# Mutating a nanobody against an HTH dtxR-type domain-containing protein

Target, an HTH dtxR-type domain-containing protein from Eubacteriales: MELGKSKEDYLKAILILQKKIGNVHSVNVAEYMSVSKASVSVAVKQLRNKGYLVVDESGNLCFSQKGQKLASQVYERYDFLTKLFCQFGVPVEIARKDACLLEHDISNESFERLKCVFA

Starting nanobody, numbered sequentially along its chain: EVQLVESGGGLVQPGGSLRLSCAASGRTDIIDTMGWFRQAPGKGRELVASIDLSDGSTYYPDSVEGRFTISRDNAKRMVYLQMNSLRAEDTAVYYCAAWSDDIDNIDDGYWGQGTQVTVSS

The predicted pose of the binder on its target:
Amino acid sequence: MELGKSKEDYLKAILILQKKIGNVHSVNVAEYMSVSKASVSVAVKQLRNKGYLVVDESGNLCFSQKGQKLASQVYERYDFLTKLFCQFGVPVEIARKDACLLEHDISNESFERLKCVFA
Amino acid sequence: EVQLVESGGGLVQPGGSLRLSCAASGRTDIIDTMGWFRQAPGKGRELVASIDLSDGSTYYPDSVEGRFTISRDNAKRMVYLQMNSLRAEDTAVYYCAAWSDDIDNIDDGYWGQGTQVTVSS
């Protein structure tokens, strides 16, 4: 897969922020991810160049069709794994942290099997 | 482990030009992006240019857009910063940095020791 873990994390963060606050700017991403402004600027430029993001005239970060698809896929893994851990009694804060770590490392085969069993 | 060594700093007049070089050595196969930062006295580090080593795409903040150009020579494992139309506010220590696309925060990457650029009016 050409787009890596960190760029997928940025897409997921932007999607989550859109759900929470609607209009997302780079400063919101920097605060949410606890990264420098420079880190966000570089990541956003890379995602724009690769066709995943556009920035509108108000400075809002918006997904392309390709970006929406990938962000939604990453978010689905995150959301499902979080809920699964919560079902096993893991506190929600720990469940979110662990889901975030696993979502990039678990194979699609294993993820689909988990969905079949526990969905 | 990645080592970065900057060179090319110095004293230059306003409106002048200077070219910085960064030599990378060690495990450079784990580097996906390289860039230049600067830090003026009493201020934080500021990104001035970056280049994605996979596709060659570049980024510049508005403060240097059109004046600075980052480039690379993969055969020599070198990255360059061409600085034109220099101004007094460009005076700073310039740092070369390198990082993997796997990290979220560039501050966790590899950094050189810095080279001084002074633009005297």

All structures and binding outcomes here are computed predictions, not assay results.

## Ile103→Ser

Problem. Is the CDR3 mutant Ile103→Ser predicted to bind better than the starting design?

Solution. No, it is predicted to be far worse. Ile103 hydrogen-bonds to target Ser6 through its backbone, which serine could also do, yet the mutant cannot be placed reliably. That contact does not explain the loss. The starting design remains the current lead.

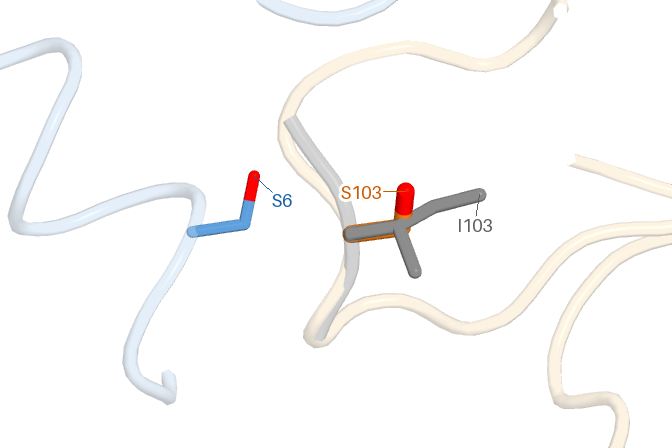
Ile103→Ser beside target Ser6, with the old side chain gray, the new one orange and the target blue. Only one of the repeated predictions is pictured each time, with dashes for its possible hydrogen bonds; the discussion ignores those that don't recur across predictions.

## Ser50→Leu and Asp102→Thr

Problem. How do Ser50→Leu in CDR2 and Asp102→Thr in CDR3 alter the interaction?

Solution. The predicted interaction is enhanced, and both mutations carry forward. Ser50 only grazes target Val42, whereas leucine rests against Val42 and Gln46 on the same helix, plausibly filling a gap. Position 102 just brushes target Lys5 either way. Binder Asp52 gains a salt bridge to target Lys50 and binder Asp101 meets target Gly4, while binder Trp99 replaces Ile106 against Val42. Neither mutation can claim sole credit.

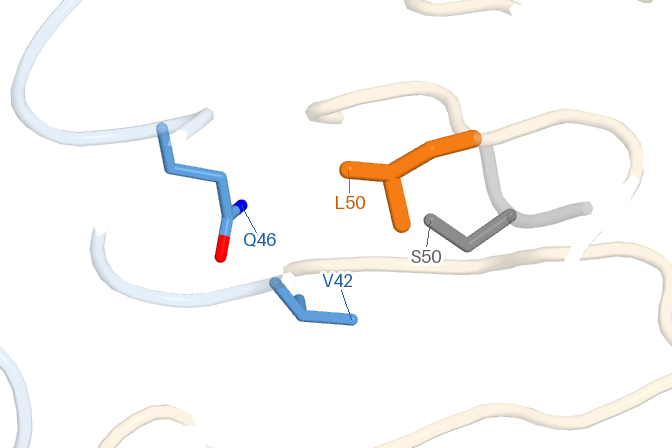
Ser50→Leu with target Val42 and Gln46.

## Ile103→Asn

Problem. Would you expect Ile103→Asn to destabilise the complex?

Solution. Yes, the complex is predicted to be less stable, so isoleucine stays. The backbone bond to target Ser6 survives, but binder Asp101 loses its hydrogen bond to the backbone of target Lys5. Isoleucine may help shape the loop for its neighbours.

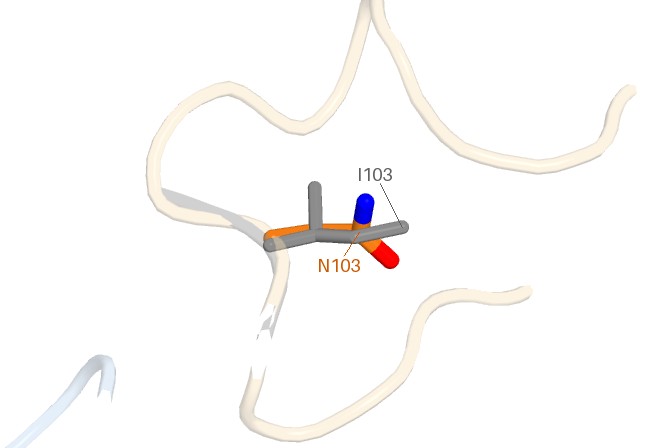
Ile103→Asn, with no target residue near enough to draw.

## Leu50→Gln

Problem. Does the Leu50→Gln mutant bind more tightly than the current lead?

Solution. No; modelled binding is much weaker, and leucine is kept. Glutamine still touches target Val42 but no longer Gln46. Binder Asp52 also loses its hydrogen bond to Gln46, and binder Asp55 its salt bridge to target Lys50. Leucine's nonpolar shape may seat CDR2 against this helix.

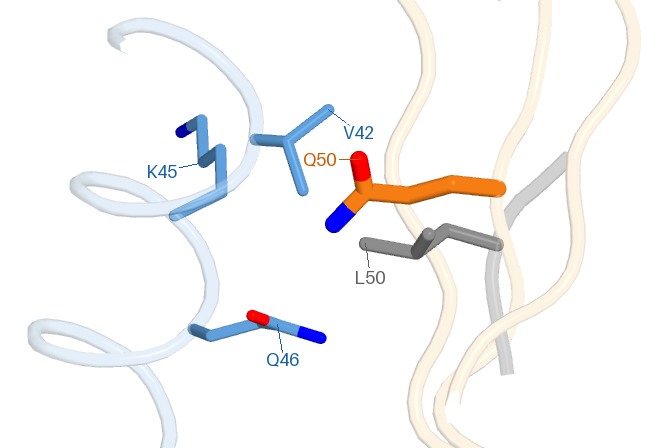
Leu50→Gln with target Val42, Lys45 and Gln46.

## Ile103→Met and Asn105→Leu

Problem. Is the CDR3 mutant with Ile103→Met and Asn105→Leu predicted to be the better binder?

Solution. No, it is predicted to be far worse and is dropped. In the current lead, Ile103 bonds to target Ser6, while Asn105 lies against target Val35 and hydrogen-bonds to target Ser39. The mutant has no dependable binding arrangement. Leucine's side chain cannot hydrogen-bond, but methionine may share the blame.

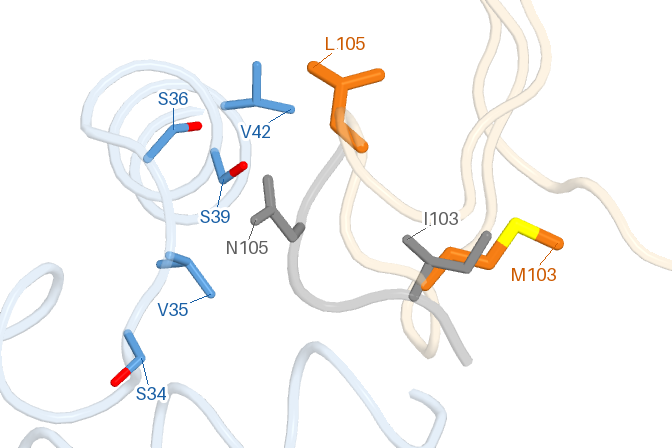
Asn105→Leu and Ile103→Met overlaid on the earlier pose, with target Val35, Ser36 and Ser39.

## Asp52→Asn, Asp101→Leu and Asp104→Glu

Problem. What do Asp52→Asn in CDR2 and Asp101→Leu and Asp104→Glu in CDR3 do to the interaction?

Solution. The computed interaction is greatly diminished, and none is kept. Asp52 engages target Gln46 and Lys50, Asp101 holds target Gly4 through Ser6, and Asp104 bonds to target Ser6 and Tyr10. Both ends of the interface change and the mutant's placement is uncertain, so no single cause emerges.

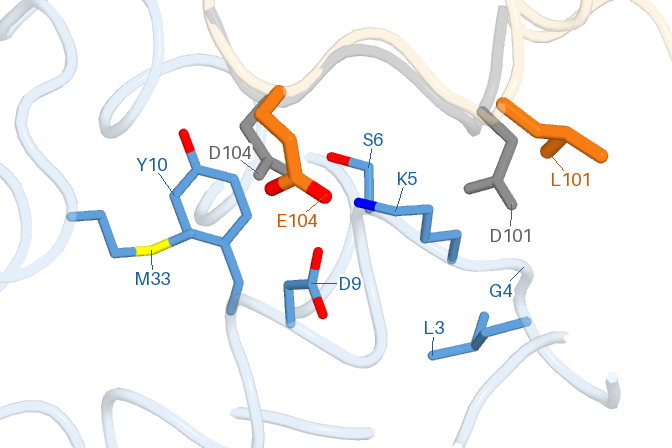
Asp101→Leu and Asp104→Glu overlaid on the earlier pose, with target Gly4, Lys5, Ser6 and Asp9.

## Ile106→Thr

Problem. Is Ile106→Thr in CDR3 likely to destabilise the complex?

Solution. Yes, severe destabilisation is predicted, and isoleucine stays. Ile106 nestles against target Ala38 and Ser39, with a backbone hydrogen bond to the latter. The mutant finds no convincing fit, perhaps because smaller, more polar threonine covers this helical surface poorly.

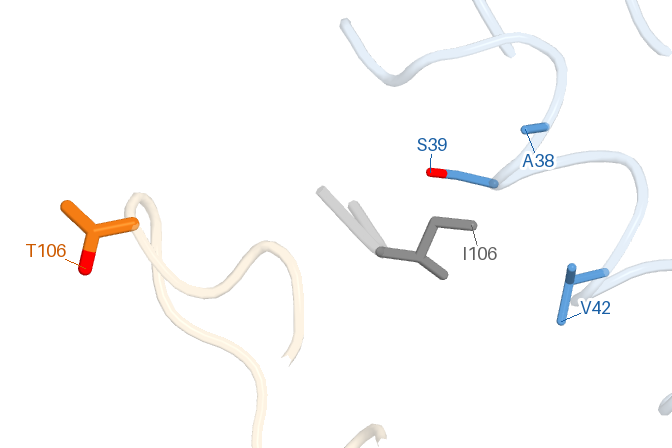
Ile106→Thr overlaid on the earlier pose, with target Ala38, Ser39 and Val42.

## Asp104→Asn

Problem. Does Asp104→Asn tighten binding relative to the current lead?

Solution. Yes, predicted binding is tighter, and this mutant becomes the current lead. Asp104 puts a negative charge close to target Asp9. Asparagine, similar in size but neutral, hydrogen-bonds to Asp9 instead. It keeps the bonds to target Ser6 and Tyr10, adds packing against both, and still touches target Met33. Relief of charge repulsion probably contributes.

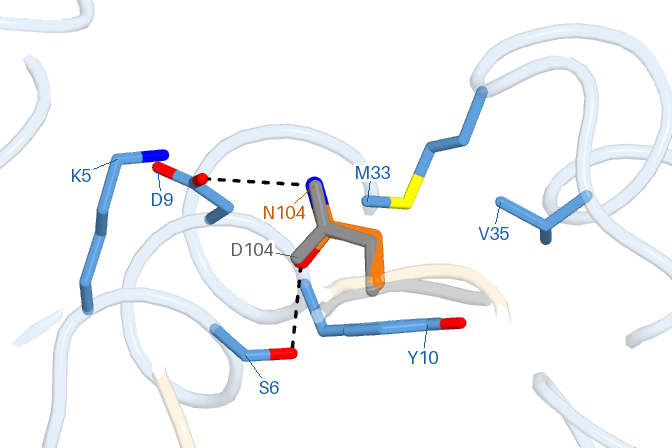
Asp104→Asn with target Ser6, Asp9, Tyr10 and Met33.

## Asp101→Tyr and Ile103→His

Problem. Are Asp101→Tyr and Ile103→His predicted to make a better binder?

Solution. No, predicted binding is far worse, and both are discarded. In the current lead, Asp101 hydrogen-bonds to the target backbone at Gly4, Lys5 and Ser6 and forms a salt bridge with target Lys7. Tyrosine retains only the backbone-to-backbone bond with Ser6. His103 preserves its own Ser6 bond, but binder Trp99 leaves target Val42 and binder Asn104 loses its bond to target Asp9. The contacts point toward position 101 without isolating it.

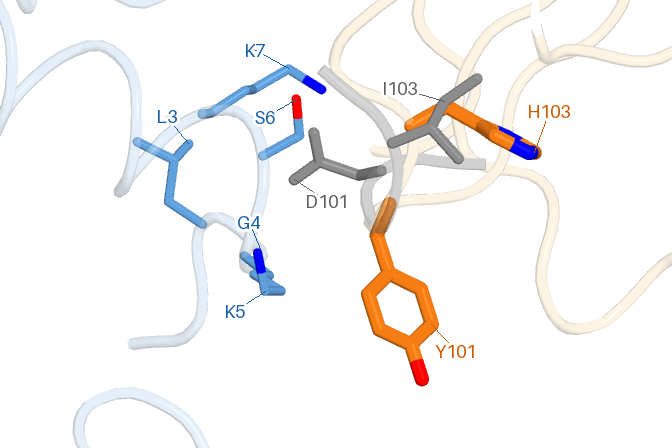
Asp101→Tyr and Ile103→His with target Leu3 through Lys7.

## Tyr59→His, Asp101→Trp and Asn104→Tyr

Problem. How does the interaction respond to Tyr59→His in CDR2, together with Asp101→Trp and Asn104→Tyr?

Solution. The modelled interaction is sharply diminished, so the current lead stands. Tyr59 contacts target Lys45, Gln46 and Asn49, whereas histidine reaches only Lys45. Trp101 reduces the aspartate's network to a backbone bond with target Ser6. Tyr104 still bonds to target Asp9 and Tyr10, but not Ser6. Any of these losses could matter.

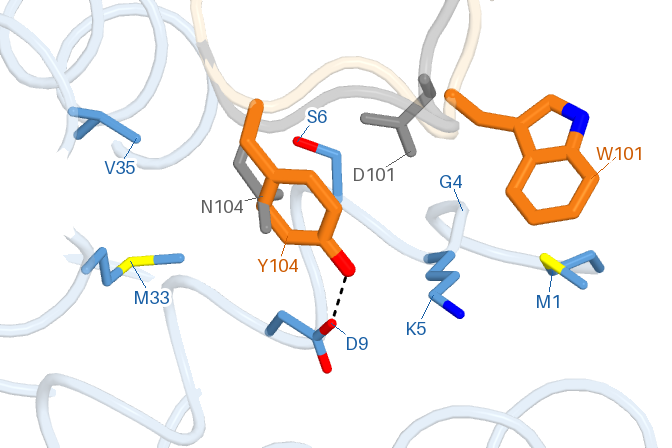
Asn104→Tyr and Asp101→Trp with target Lys5, Ser6, Asp9 and Met33.

## Asn104→Leu

Problem. Would you expect Asn104→Leu to destabilise the complex?

Solution. Yes, computed stability falls, and asparagine is retained. Leucine keeps the packing against target Ser6, Tyr10 and Met33 and the backbone bond to Tyr10, but loses the hydrogen bonds to target Ser6 and Asp9. This site appears to reward polar bonding as well as fit.

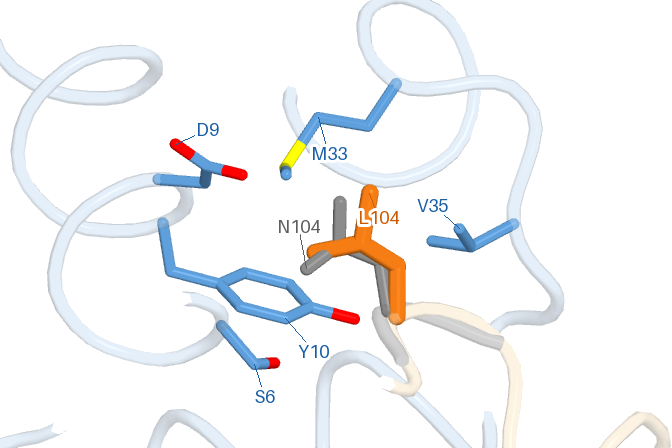
Asn104→Leu with target Ser6, Asp9, Tyr10 and Met33.

## Asp101→Leu and Asn104→Ser

Problem. Does the mutant with Asp101→Leu and Asn104→Ser bind more tightly than the current lead?

Solution. No; binding is expected to be much weaker, and neither is adopted. No trustworthy arrangement emerges. Leucine cannot reproduce Asp101's side-chain bonds, and serine may be too short to span target Ser6, Asp9 and Met33 as asparagine does.

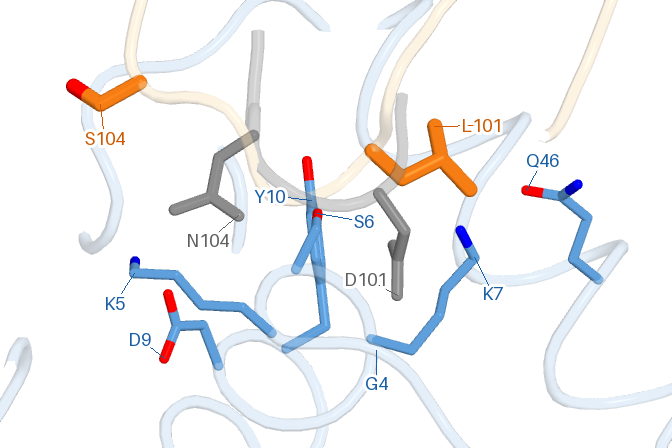
Asp101→Leu and Asn104→Ser overlaid on the earlier pose, with target Gly4, Ser6, Lys7 and Asp9.

## Asp101→Leu

Problem. Is Asp101→Leu alone predicted to give the better binder?

Solution. No, it is predicted to be far worse, and aspartate stays. This mutation by itself leaves the binder without a reliable placement. Aspartate probably suits the start of the target helix at Lys5, where exposed backbone NH groups and nearby target Lys7 favor a negative hydrogen-bond acceptor.

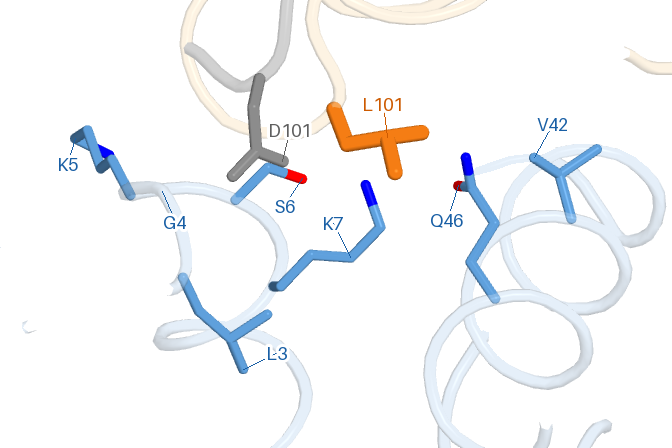
Asp101→Leu overlaid on the earlier pose, with target Leu3 through Lys7.

## Asp55→Gly, Asp101→Glu and Ile106→Gly

Problem. How do Asp55→Gly in CDR2, Asp101→Glu and Ile106→Gly alter the interaction?

Solution. The predicted interaction is greatly diminished, and all are dropped. The mutant's contacts are uncertain. The glycines remove the side chains that pair with target Lys50 and cover target Ala38 and Ser39, while glutamate keeps Asp101's charge but may overreach its partners. These effects cannot be separated.

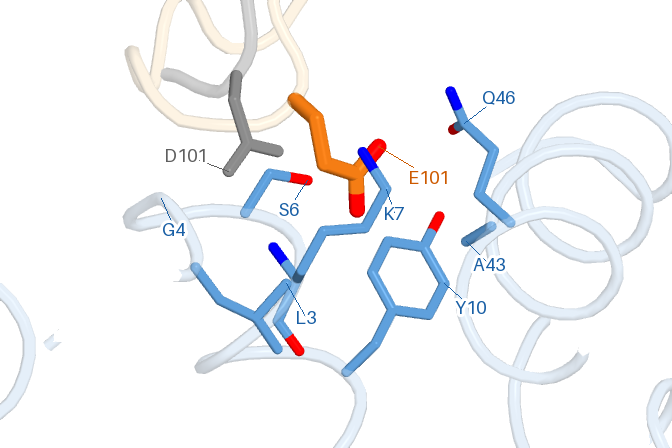
Asp101→Glu overlaid on the earlier pose, with target Gly4, Ser6 and Lys7.

## Leu50→Ile and Tyr59→Lys

Problem. Would Leu50→Ile with Tyr59→Lys destabilise the complex?

Solution. Yes, the modelled complex is less stable, and the current lead holds. Isoleucine touches target Val42 and Gln46 as leucine does. Lys59 still meets target Asn49 but loses tyrosine's hydrogen bond to it and the packing against target Lys45 and Gln46. A positive charge near Lys45 may be unwelcome, although isoleucine could also contribute.

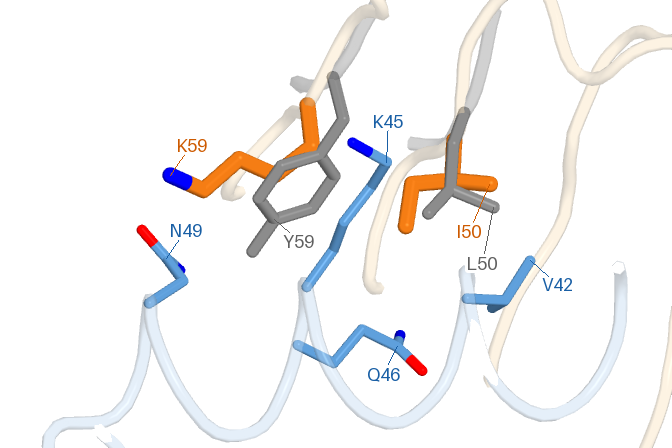
Tyr59→Lys and Leu50→Ile with target Val42, Lys45, Gln46 and Asn49.

## Tyr59→Gln, Trp99→Met and Asp107→Glu

Problem. Does Tyr59→Gln, with Trp99→Met and Asp107→Glu in CDR3, give tighter binding than the current lead?

Solution. Yes, predicted binding is tighter, and all three carry forward. Gln59 gives up target Gln46 and Asn49, stays against target Lys45 and hydrogen-bonds to the backbone of target Val42. Met99 only skims Val42, where tryptophan packs. Asp107 scarcely reaches target Ser36, but the longer glutamate hydrogen-bonds to this loop residue.

Elsewhere, binder Asn105 gains a bond to the Ser36 backbone, binder Ile106 trades target Ala38 for Val42, and binder Leu50 loses Gln46. The new hydrogen bonds may outweigh the losses, but no mutation is tested alone.

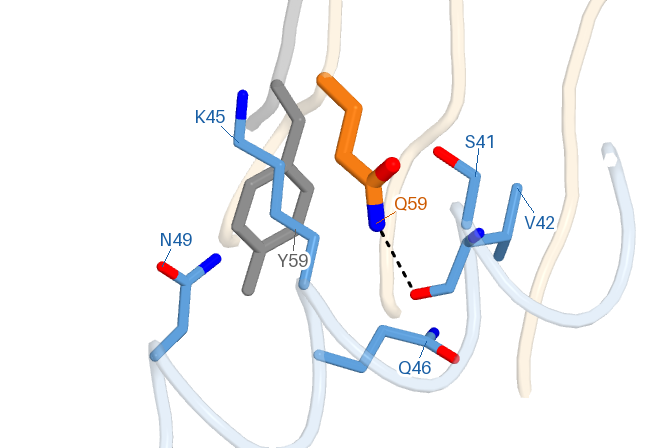
Tyr59→Gln with target Val42, Lys45, Gln46 and Asn49.

## What the target wants

The best design overall combines Ser50→Leu, Tyr59→Gln, Trp99→Met, Asp102→Thr, Asp104→Asn and Asp107→Glu. It is predicted to bind far better than the start, with a confidently modelled interface.

Its sequence: EVQLVESGGGLVQPGGSLRLSCAASGRTDIIDTMGWFRQAPGKGRELVALIDLSDGSTQYPDSVEGRFTISRDNAKRMVYLQMNSLRAEDTAVYYCAAMSDTINNIEDGYWGQGTQVTVSS

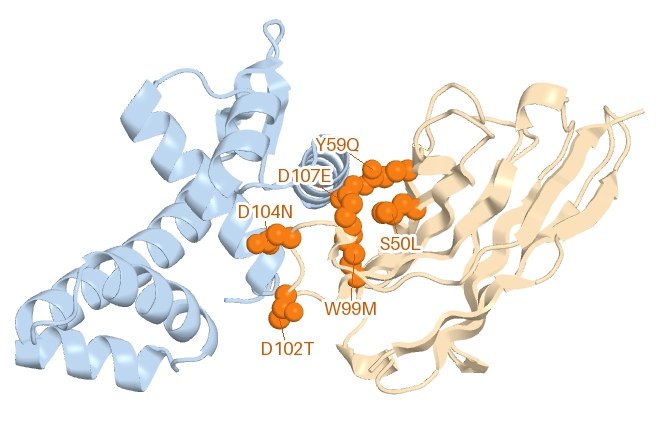
The final complex, with the target pale blue, the binder pale orange and side chains that differ from the start as orange spheres.

In CDR3, the predictions favor aspartate at 101 against target Gly4 through Ser6, and a neutral amide at 104 against target Ser6, Tyr10 and Met33. Their links to target Lys7 and Asp9 are absent from the final model, so those particular bonds may be dispensable. Isoleucine is favored at 103, possibly for loop shape, and at 106 for packing. Polar Asn105 and Glu107 supply hydrogen bonds around target Ser36 and Ser39.

In CDR2, they favor leucine at 50 against target Val42, with binder Asp52 and Asp55 facing target Lys50. Asp52 and CDR1's Thr33 hydrogen-bond to target Gln46. Binder Gln59, Met99, Thr102 and Glu107 are supported only in combination with other mutations.

The predictions argue against leucine at 101 or 104, a negative charge beside target Asp9, glutamine at 50, and small polar side chains at 103 or 106. Aromatics at 101 also look unfavorable, though they appear only alongside other mutations.